# Fitting a minibinder to an Actinomyces UspA domain

The surface covered by this binder combines the exposed edge of a β-sheet with a hydrophobic patch, bordered by a helix bearing charged side chains. It belongs to a UspA domain-containing protein from Actinomyces.

Target sequence: MAIVLSYHGNRESEAALQEALRLADVRRTSVVVVLARRESEDDARTAEDAEELLWSHLRHADIPFEIRHTQHEQEVADAVLDAAEEISADLIVLGLRPGGSGRTTVGPNASRILLDAPCPVVTTTTHR

Starting minibinder, 64 residues: SNYIDEFEFPDGIALVFPVKSKEKYLELSEKINKAYEENKDTLDHDELMEKILKIIDEFLKENS

Predicted complex (target, then binder):
Amino acid sequence: MAIVLSYHGNRESEAALQEALRLADVRRTSVVVVLARRESEDDARTAEDAEELLWSHLRHADIPFEIRHTQHEQEVADAVLDAAEEISADLIVLGLRPGGSGRTTVGPNASRILLDAPCPVVTTTTHR
Amino acid sequence: SNYIDEFEFPDGIALVFPVKSKEKYLELSEKINKAYEENKDTLDHDELMEKILKIIDEFLKENS
Repeated sequence: MAIVLSYHGNRESEAALQEALRLADVRRTSVVVVLARRESEDDARTAEDAEELLWSHLRHADIPFEIRHTQHEQEVADAVLDAAEEISADLIVLGLRPGGSGRTTVGPNASRILLDAPCPVVTTTTHR
Repeated sequence: SNYIDEFEFPDGIALVFPVKSKEKYLELSEKINKAYEENKDTLDHDELMEKILKIIDEFLKENS
């Protein structure tokens, strides 16, 4: 049994990674990390840079993990949902952006995952 | 169609899960809040999260 994490190499997904690692440790289980195409940012990170950052965290976590890349034409939500179904995941972990006016911003992929997930979803924000 | 329910811990971590009907949404929400209130002063965060997740998992299996 395993946890699926959606990781993009941005601030939101760093918080989600830390929560996924904590949950995996408590549950004595593994994490399947879906490495997603990153949205554009001022300090934009390539897929290679995001994977390297992910590795820097995972090598210190002392938990079993697998990294899965999304295909060029594959939607992130499809990759996450397919992984969760395939491994019969217990949890999916997502990072969400804090919204203006006290609301969390939910993008199209996150919204689809929340609606279609076969298991509970744990969400984090960048502010605890 | 599904209803989306959410439970948020004070630190901003939230549990989000689909529920098949409005009646089940209200029922599960009450179970979660009751478990939280009964245990928040005696269980640490990890134990409390696991307890609540177990309630959700059992409920979803029965109602899915």

At the outset, binder Ala14 and Val16 pair through their backbones with target Thr123 and Val121. The binder's second helix lies against target Leu23, Val26, Arg27 and Leu91, while its loop residue Ile4 meets target Leu115.

All structures and binding outcomes here are computed, not measured. Each step makes substitutions in the baseline, the best binder up to that point.

## Step 1: Asp57→Glu

With Asp57→Glu, the binder is predicted to bind more tightly. In the second helix, Asp57 only grazes target Pro120, whereas Glu57 forms a salt bridge with target Arg27. The extra methylene may make the arginine easier to reach. Binder Met49 also gains contact with target Val122, and Glu57 enters the baseline.

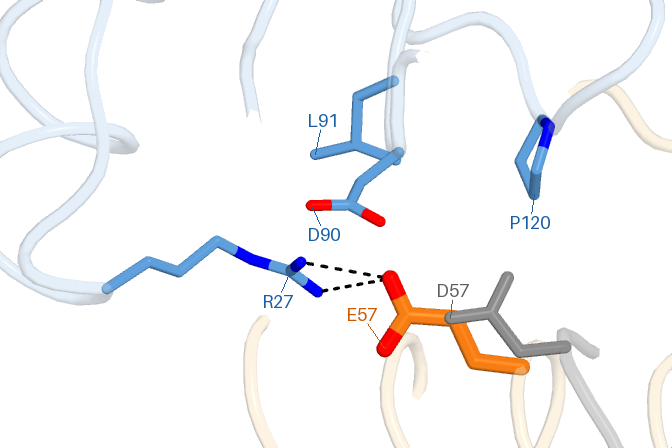
Asp57→Glu, with the old side chain gray, the new one orange, and target Arg27, Asp90, Leu91 and Pro120 blue. Each close-up shows one of several predicted models, with close polar atoms joined by dashes; the discussion ignores those that don't recur across predictions.

## Step 2: Ile4→Lys, Ala14→Gln, Phe17→Trp

The computed affinity of the Ile4→Lys, Ala14→Gln and Phe17→Trp variant falls far below the baseline's. Beforehand, loop residues Ile4 and Phe17 rest on target Leu115 and Pro120, and strand residue Ala14 pairs with target Thr123. The variant cannot be placed reliably and is dropped. Charge at a hydrophobic contact or added bulk could be responsible.

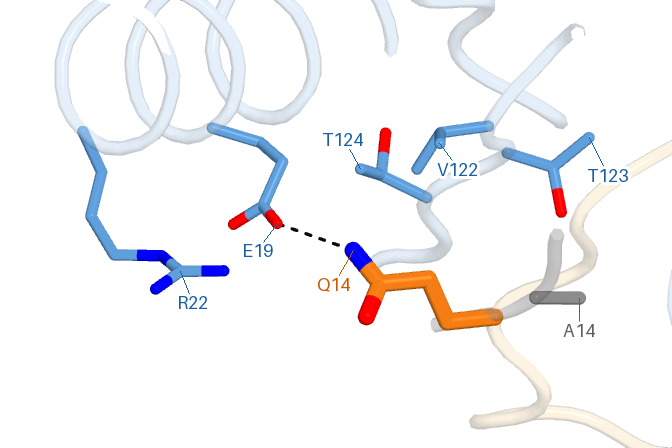
Ala14→Gln near target Glu19, Arg22 and Val122 to Thr124.

## Step 3: Ile4→Trp, Asp11→Leu

Ile4→Trp with Asp11→Leu is expected to bind far more loosely, so the baseline stays. Of these loop residues, Ile4 touches target Leu115 and Asp11 makes a backbone hydrogen bond to target His127. No dependable pose shows what replaces these contacts, though tryptophan may be too large for the site.

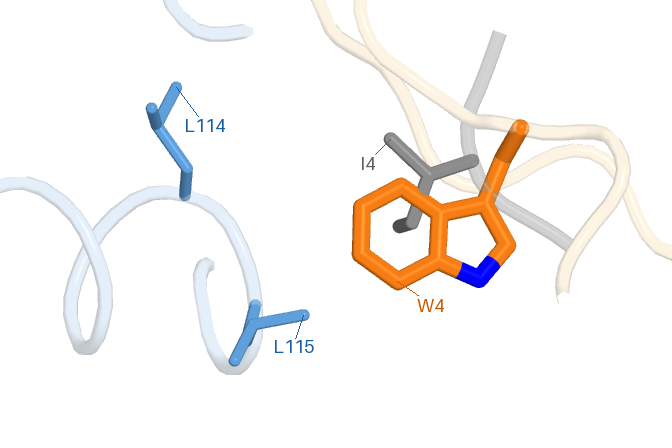
Ile4→Trp beside target Leu114 and Leu115.

## Step 4: Ile4→Trp, Met49→Tyr, Glu57→Tyr

With Ile4→Trp, Met49→Tyr and Glu57→Tyr, modelled binding is much weaker. Aromatic rings replace the side chains that meet target Leu115, cover target Leu23 and Val122, and pair with target Arg27, respectively. Crowding and a lost salt bridge are plausible causes, but the new arrangement is uncertain. None is kept.

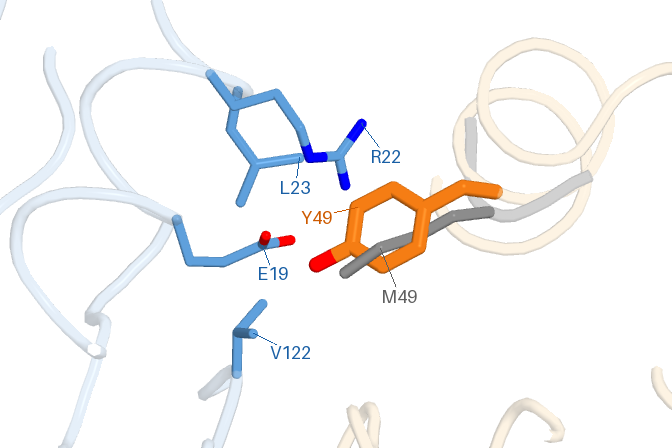
Met49→Tyr among target Glu19, Arg22, Leu23 and Val122.

## Step 5: Met49→Ile, Leu53→Ile

Predicted affinity declines steeply for the Met49→Ile and Leu53→Ile variant. In the baseline helix, Met49 covers target Leu23 and Val122, and Leu53 meets target Leu91. The variant yields no trustworthy pose and is discarded. Isoleucine is also hydrophobic but branches nearer the backbone, which suggests that shape matters here.

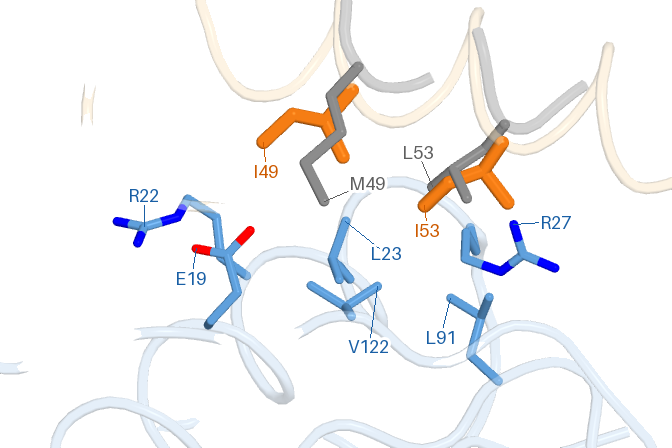
Met49→Ile and Leu53→Ile facing target Leu23, Arg27, Leu91 and Val122.

## Step 6: Ile32→Met, Asp46→Leu, Glu50→Asn

Ile32→Met, Asp46→Leu and Glu50→Asn together are expected to tighten binding. Asp46 has a salt bridge to target Arg22, which Leu46 trades for packing across target Arg22, Leu23 and Val26. Asn50 stays against target Val26 and Arg27, replacing Glu50's salt bridge to that arginine with a hydrogen bond. Position 32, in the first helix, makes no lasting contact in either form.

Broader nonpolar coverage may outweigh the lost charge pairs, though no substitution is tested alone. All three join the baseline.

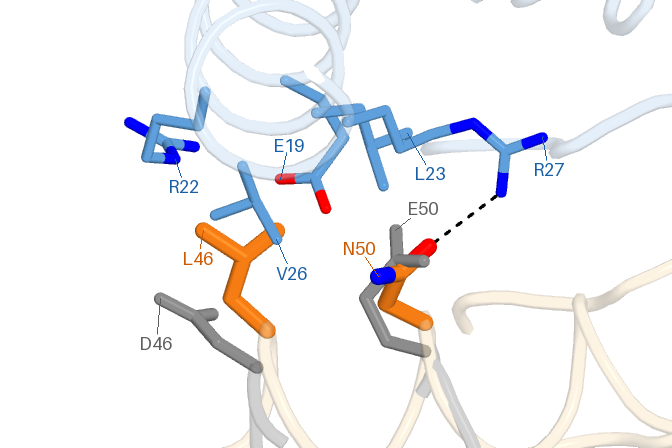
Asp46→Leu and Glu50→Asn along target Arg22, Leu23, Val26 and Arg27.

## Step 7: Ile4→Leu, Ile56→Val, Glu57→Asp

With Ile4→Leu, Ile56→Val and Glu57→Asp, the binder is predicted to hold far less tightly. Locally, little seems lost: Leu4 reaches target Leu114 as well as Leu115, position 56 still skims target Pro120, and Asp57 keeps the bridge to target Arg27. Elsewhere, binder Leu15 and Leu53 lose their packing against target Val122, suggesting a shift in seating. The baseline stands.

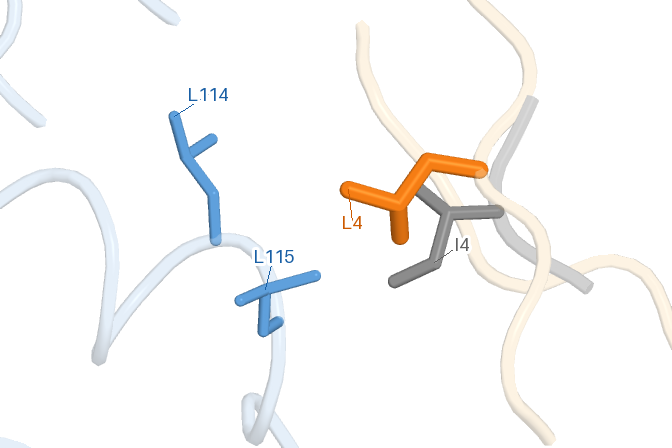
Ile4→Leu next to target Leu114 and Leu115.

## Step 8: Ile56→Val

Computed affinity drops sharply with Ile56→Val alone, and the substitution is rejected. Either side chain at this helix position only brushes target Pro120, yet binder Leu15 again loses its packing with target Val122. Ile56 may therefore support the interface indirectly, and its loss could account for much of the previous result.

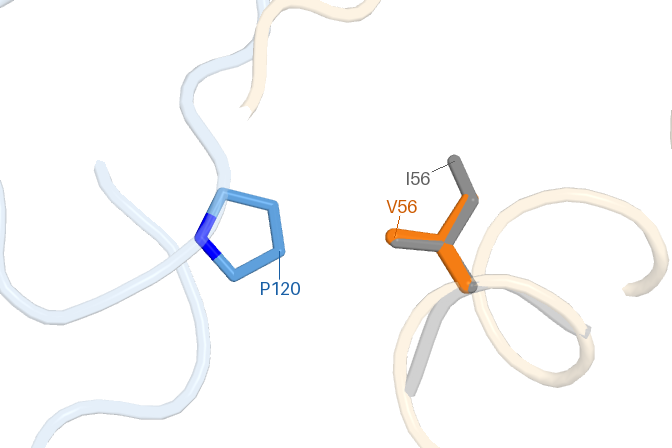
Ile56→Val near target Pro120.

## Step 9: Ser1→His, Phe17→Val

Ser1→His with Phe17→Val is modelled as tighter than the baseline. Ser1 has no stable contact, but His1 lies against target Leu115 and hydrogen-bonds to target Asp116. Binder Asn2 also gains hydrogen bonds to the backbone of target Leu114 and Leu115. Val17 gives up the loop contact that Phe17 makes with target Pro120. Anchoring the terminus may more than repay that loss, although the two effects cannot be separated. Both are carried forward.

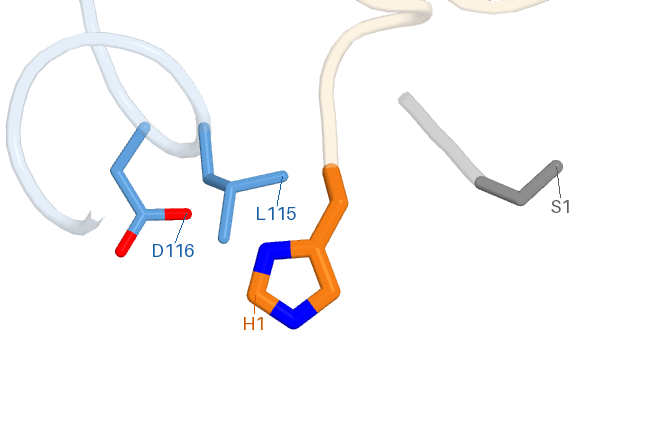
Ser1→His by target Leu115 and Asp116, with the old binder laid onto the new pose.

## Step 10: Gly12→Asp, Leu46→Gln

With Gly12→Asp and Leu46→Gln, the binder is predicted to bind about as tightly. Loop residue Asp12 retains glycine's backbone bond to target Thr125 and adds packing and a hydrogen bond with target His127. Gln46 loses contact with target Leu23 but hydrogen-bonds to target Glu19. Gains and losses may cancel, and neither substitution is adopted.

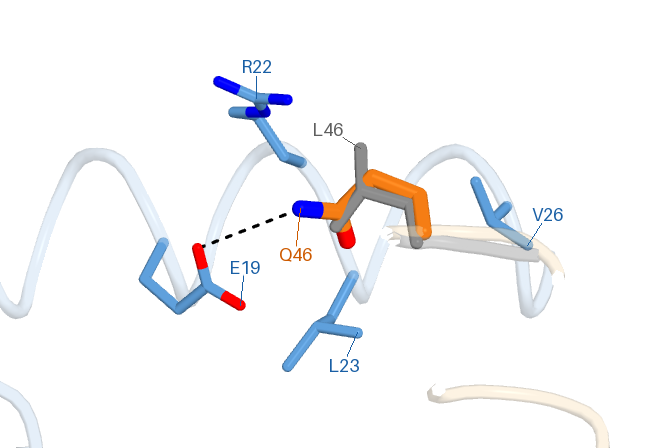
Leu46→Gln amid target Glu19, Arg22, Leu23 and Val26.

## Step 11: Leu53→Ala, Glu57→Gln

The Leu53→Ala and Glu57→Gln variant has much lower computed affinity and is set aside. Leu53 fits against target Arg27, Leu91 and Pro120, which alanine scarcely reaches. Gln57 exchanges the salt bridge to target Arg27 for a hydrogen bond to target Asp90's backbone and contact with Pro120. Binder His1 and Asn2 lose hydrogen bonds too. An underfilled hydrophobic patch is one likely cost.

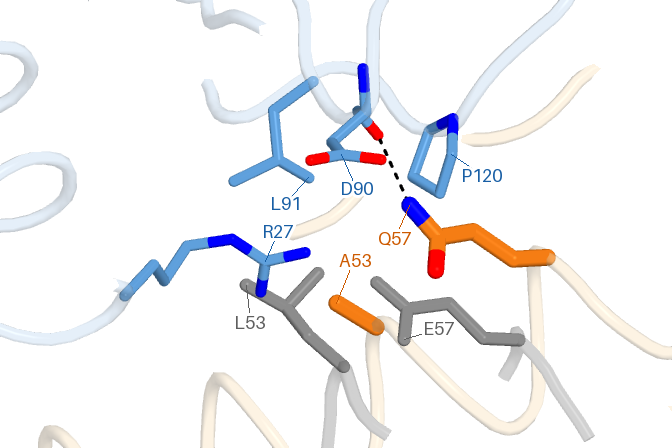
Leu53→Ala and Glu57→Gln opposite target Arg27, Asp90, Leu91 and Pro120.

## Step 12: Ile4→Val, Asp11→Glu

Ile4→Val with Asp11→Glu is about level with the baseline in predicted binding. Val4 preserves the packing against target Leu114 and Leu115, and either acid at position 11 hardly meets target Thr125. These conservative loop substitutions seem tolerated but are not retained.

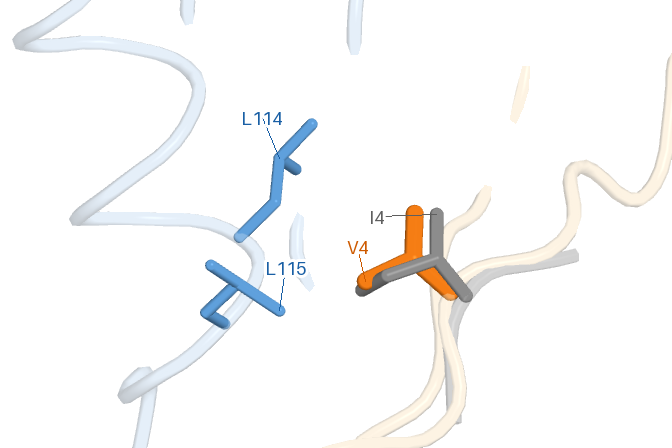
Ile4→Val against target Leu114 and Leu115.

## Step 13: Asp11→Lys, Met49→Leu

With Asp11→Lys and Met49→Leu, modelled binding is tighter, and both enter the baseline. Lys11 loses a marginal contact with target Thr125, while Leu49 keeps target Leu23 but releases Val122. These local changes do not explain the gain. Binder Ile56 and Leu60 now settle on target Pro120, so the helix may sit better overall.

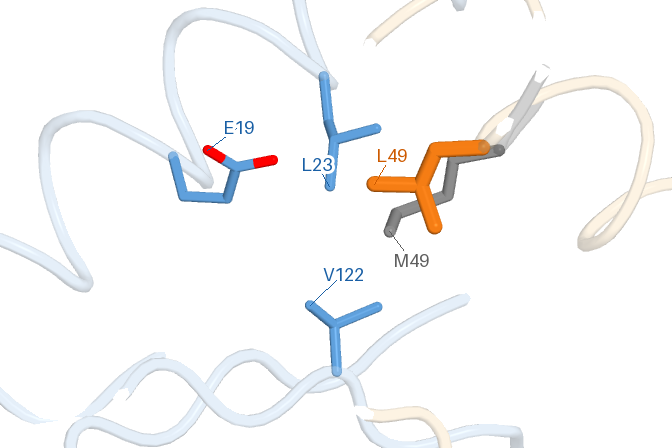
Met49→Leu near target Glu19, Leu23 and Val122.

## Step 14: Leu15→Phe

The Leu15→Phe variant's computed affinity is on par with the baseline's. Either side chain at this strand position rests on target Val122. The ring apparently fits without adding anything useful, and Leu15 stays.

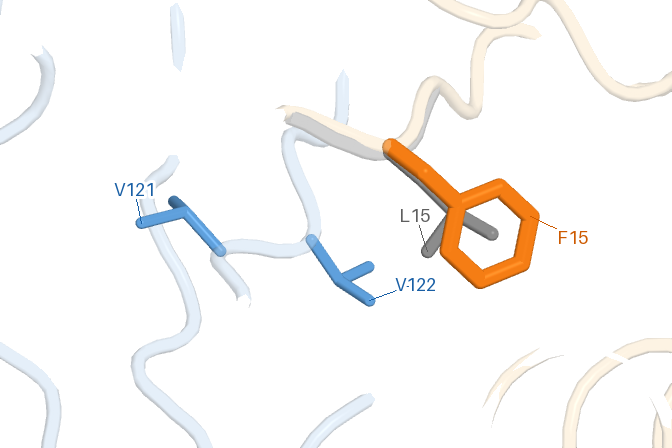
Leu15→Phe beside target Val121 and Val122.

## Step 15: Leu53→Ala, Glu57→Tyr

Leu53→Ala with Glu57→Tyr is expected to loosen binding greatly. Alanine forfeits leucine's packing against target Leu91 and Val122. Tyr57 touches target Met1, Asp90 and Cys119 and removes a like-charge approach to Asp90, but sacrifices the bridge to target Arg27. As in step 11, new contacts seem unable to replace the leucine and charge pair together. The baseline is unchanged.

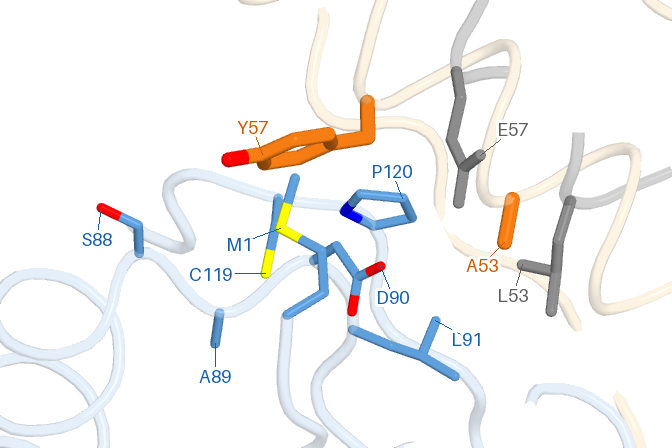
Leu53→Ala and Glu57→Tyr with target Met1, Asp90, Leu91, Cys119 and Pro120.

## Step 16: Leu15→Ile, Leu46→Thr

With Leu15→Ile and Leu46→Thr, predicted binding is about the same. Ile15 has only a light touch on target Val122, while Thr46 preserves leucine's contacts with target Arg22, Leu23 and Val26. Added packing by binder Asn50 and Leu53 may compensate. Neither substitution is carried forward.

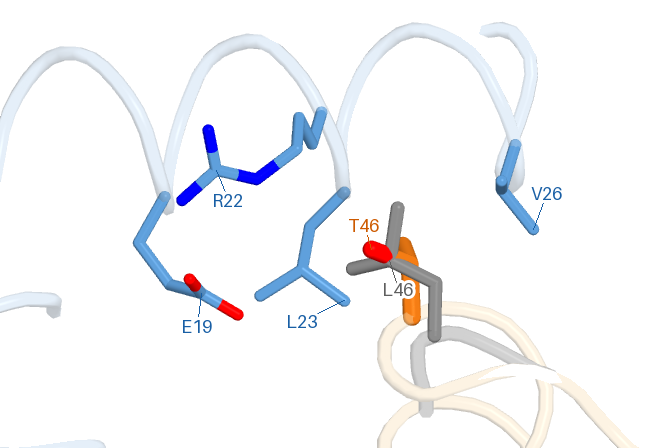
Leu46→Thr facing target Glu19, Arg22, Leu23 and Val26.

## Step 17: Ile56→Ala

Computed affinity falls heavily with Ile56→Ala, so isoleucine remains. Ile56 lies against target Pro120, where alanine makes no steady contact. Binder His1 also loses its hold on target Leu115 and Asp116. As with valine, shortening this side chain appears to disturb other parts of the interface.

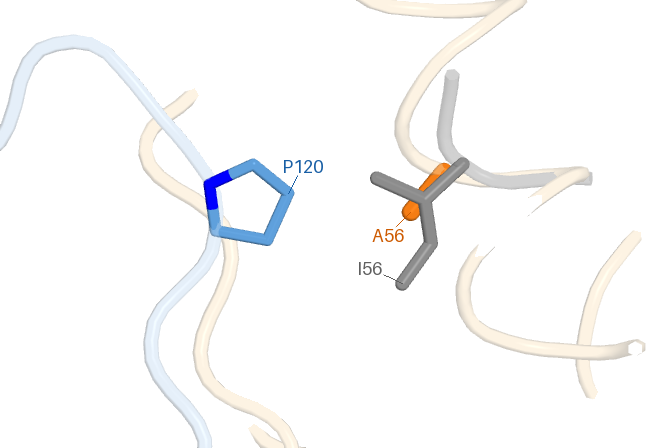
Ile56→Ala near target Pro120.

## The resulting binder

The best design is the baseline from step 13: HNYIDEFEFPKGIALVVPVKSKEKYLELSEKMNKAYEENKDTLDHLELLNKILKIIEEFLKENS

It carries Ser1→His, Asp11→Lys, Phe17→Val, Ile32→Met, Asp46→Leu, Met49→Leu, Glu50→Asn and Asp57→Glu. Its interface is modelled with confidence, and its predicted binding is far better than the starting design's.

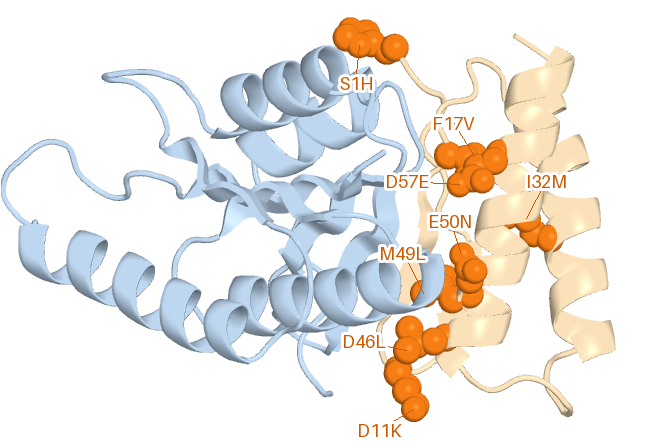
The whole final complex, with the target pale blue, the binder pale orange and side chains that differ from the start as orange spheres.

## What this target wants from a binder

The predictions favor backbone pairing of binder positions 12, 14 and 16 with target Thr125, Thr123 and Val121, and a hydrophobic residue at 15 over target Val122. Near target Leu114 to Asp116, they favor hydrogen bonding from His1 and Asn2 and a modest aliphatic side chain, isoleucine or valine, at 4.

Along the binder's second helix, they favor Leu49 on target Leu23, Leu53 on target Leu91 and Val122, and Ile56 and Leu60 on target Pro120. Binder Asn50 and Glu57 supply polar partners for target Arg27. Position 46 is more permissive, with leucine, glutamine and threonine all appearing in comparable designs.

The clearest thing to avoid is a smaller side chain at 56. Evidence from combined substitutions also argues against alanine at 53 with a neutral residue at 57, isoleucine at both 49 and 53, and lysine or tryptophan at 4.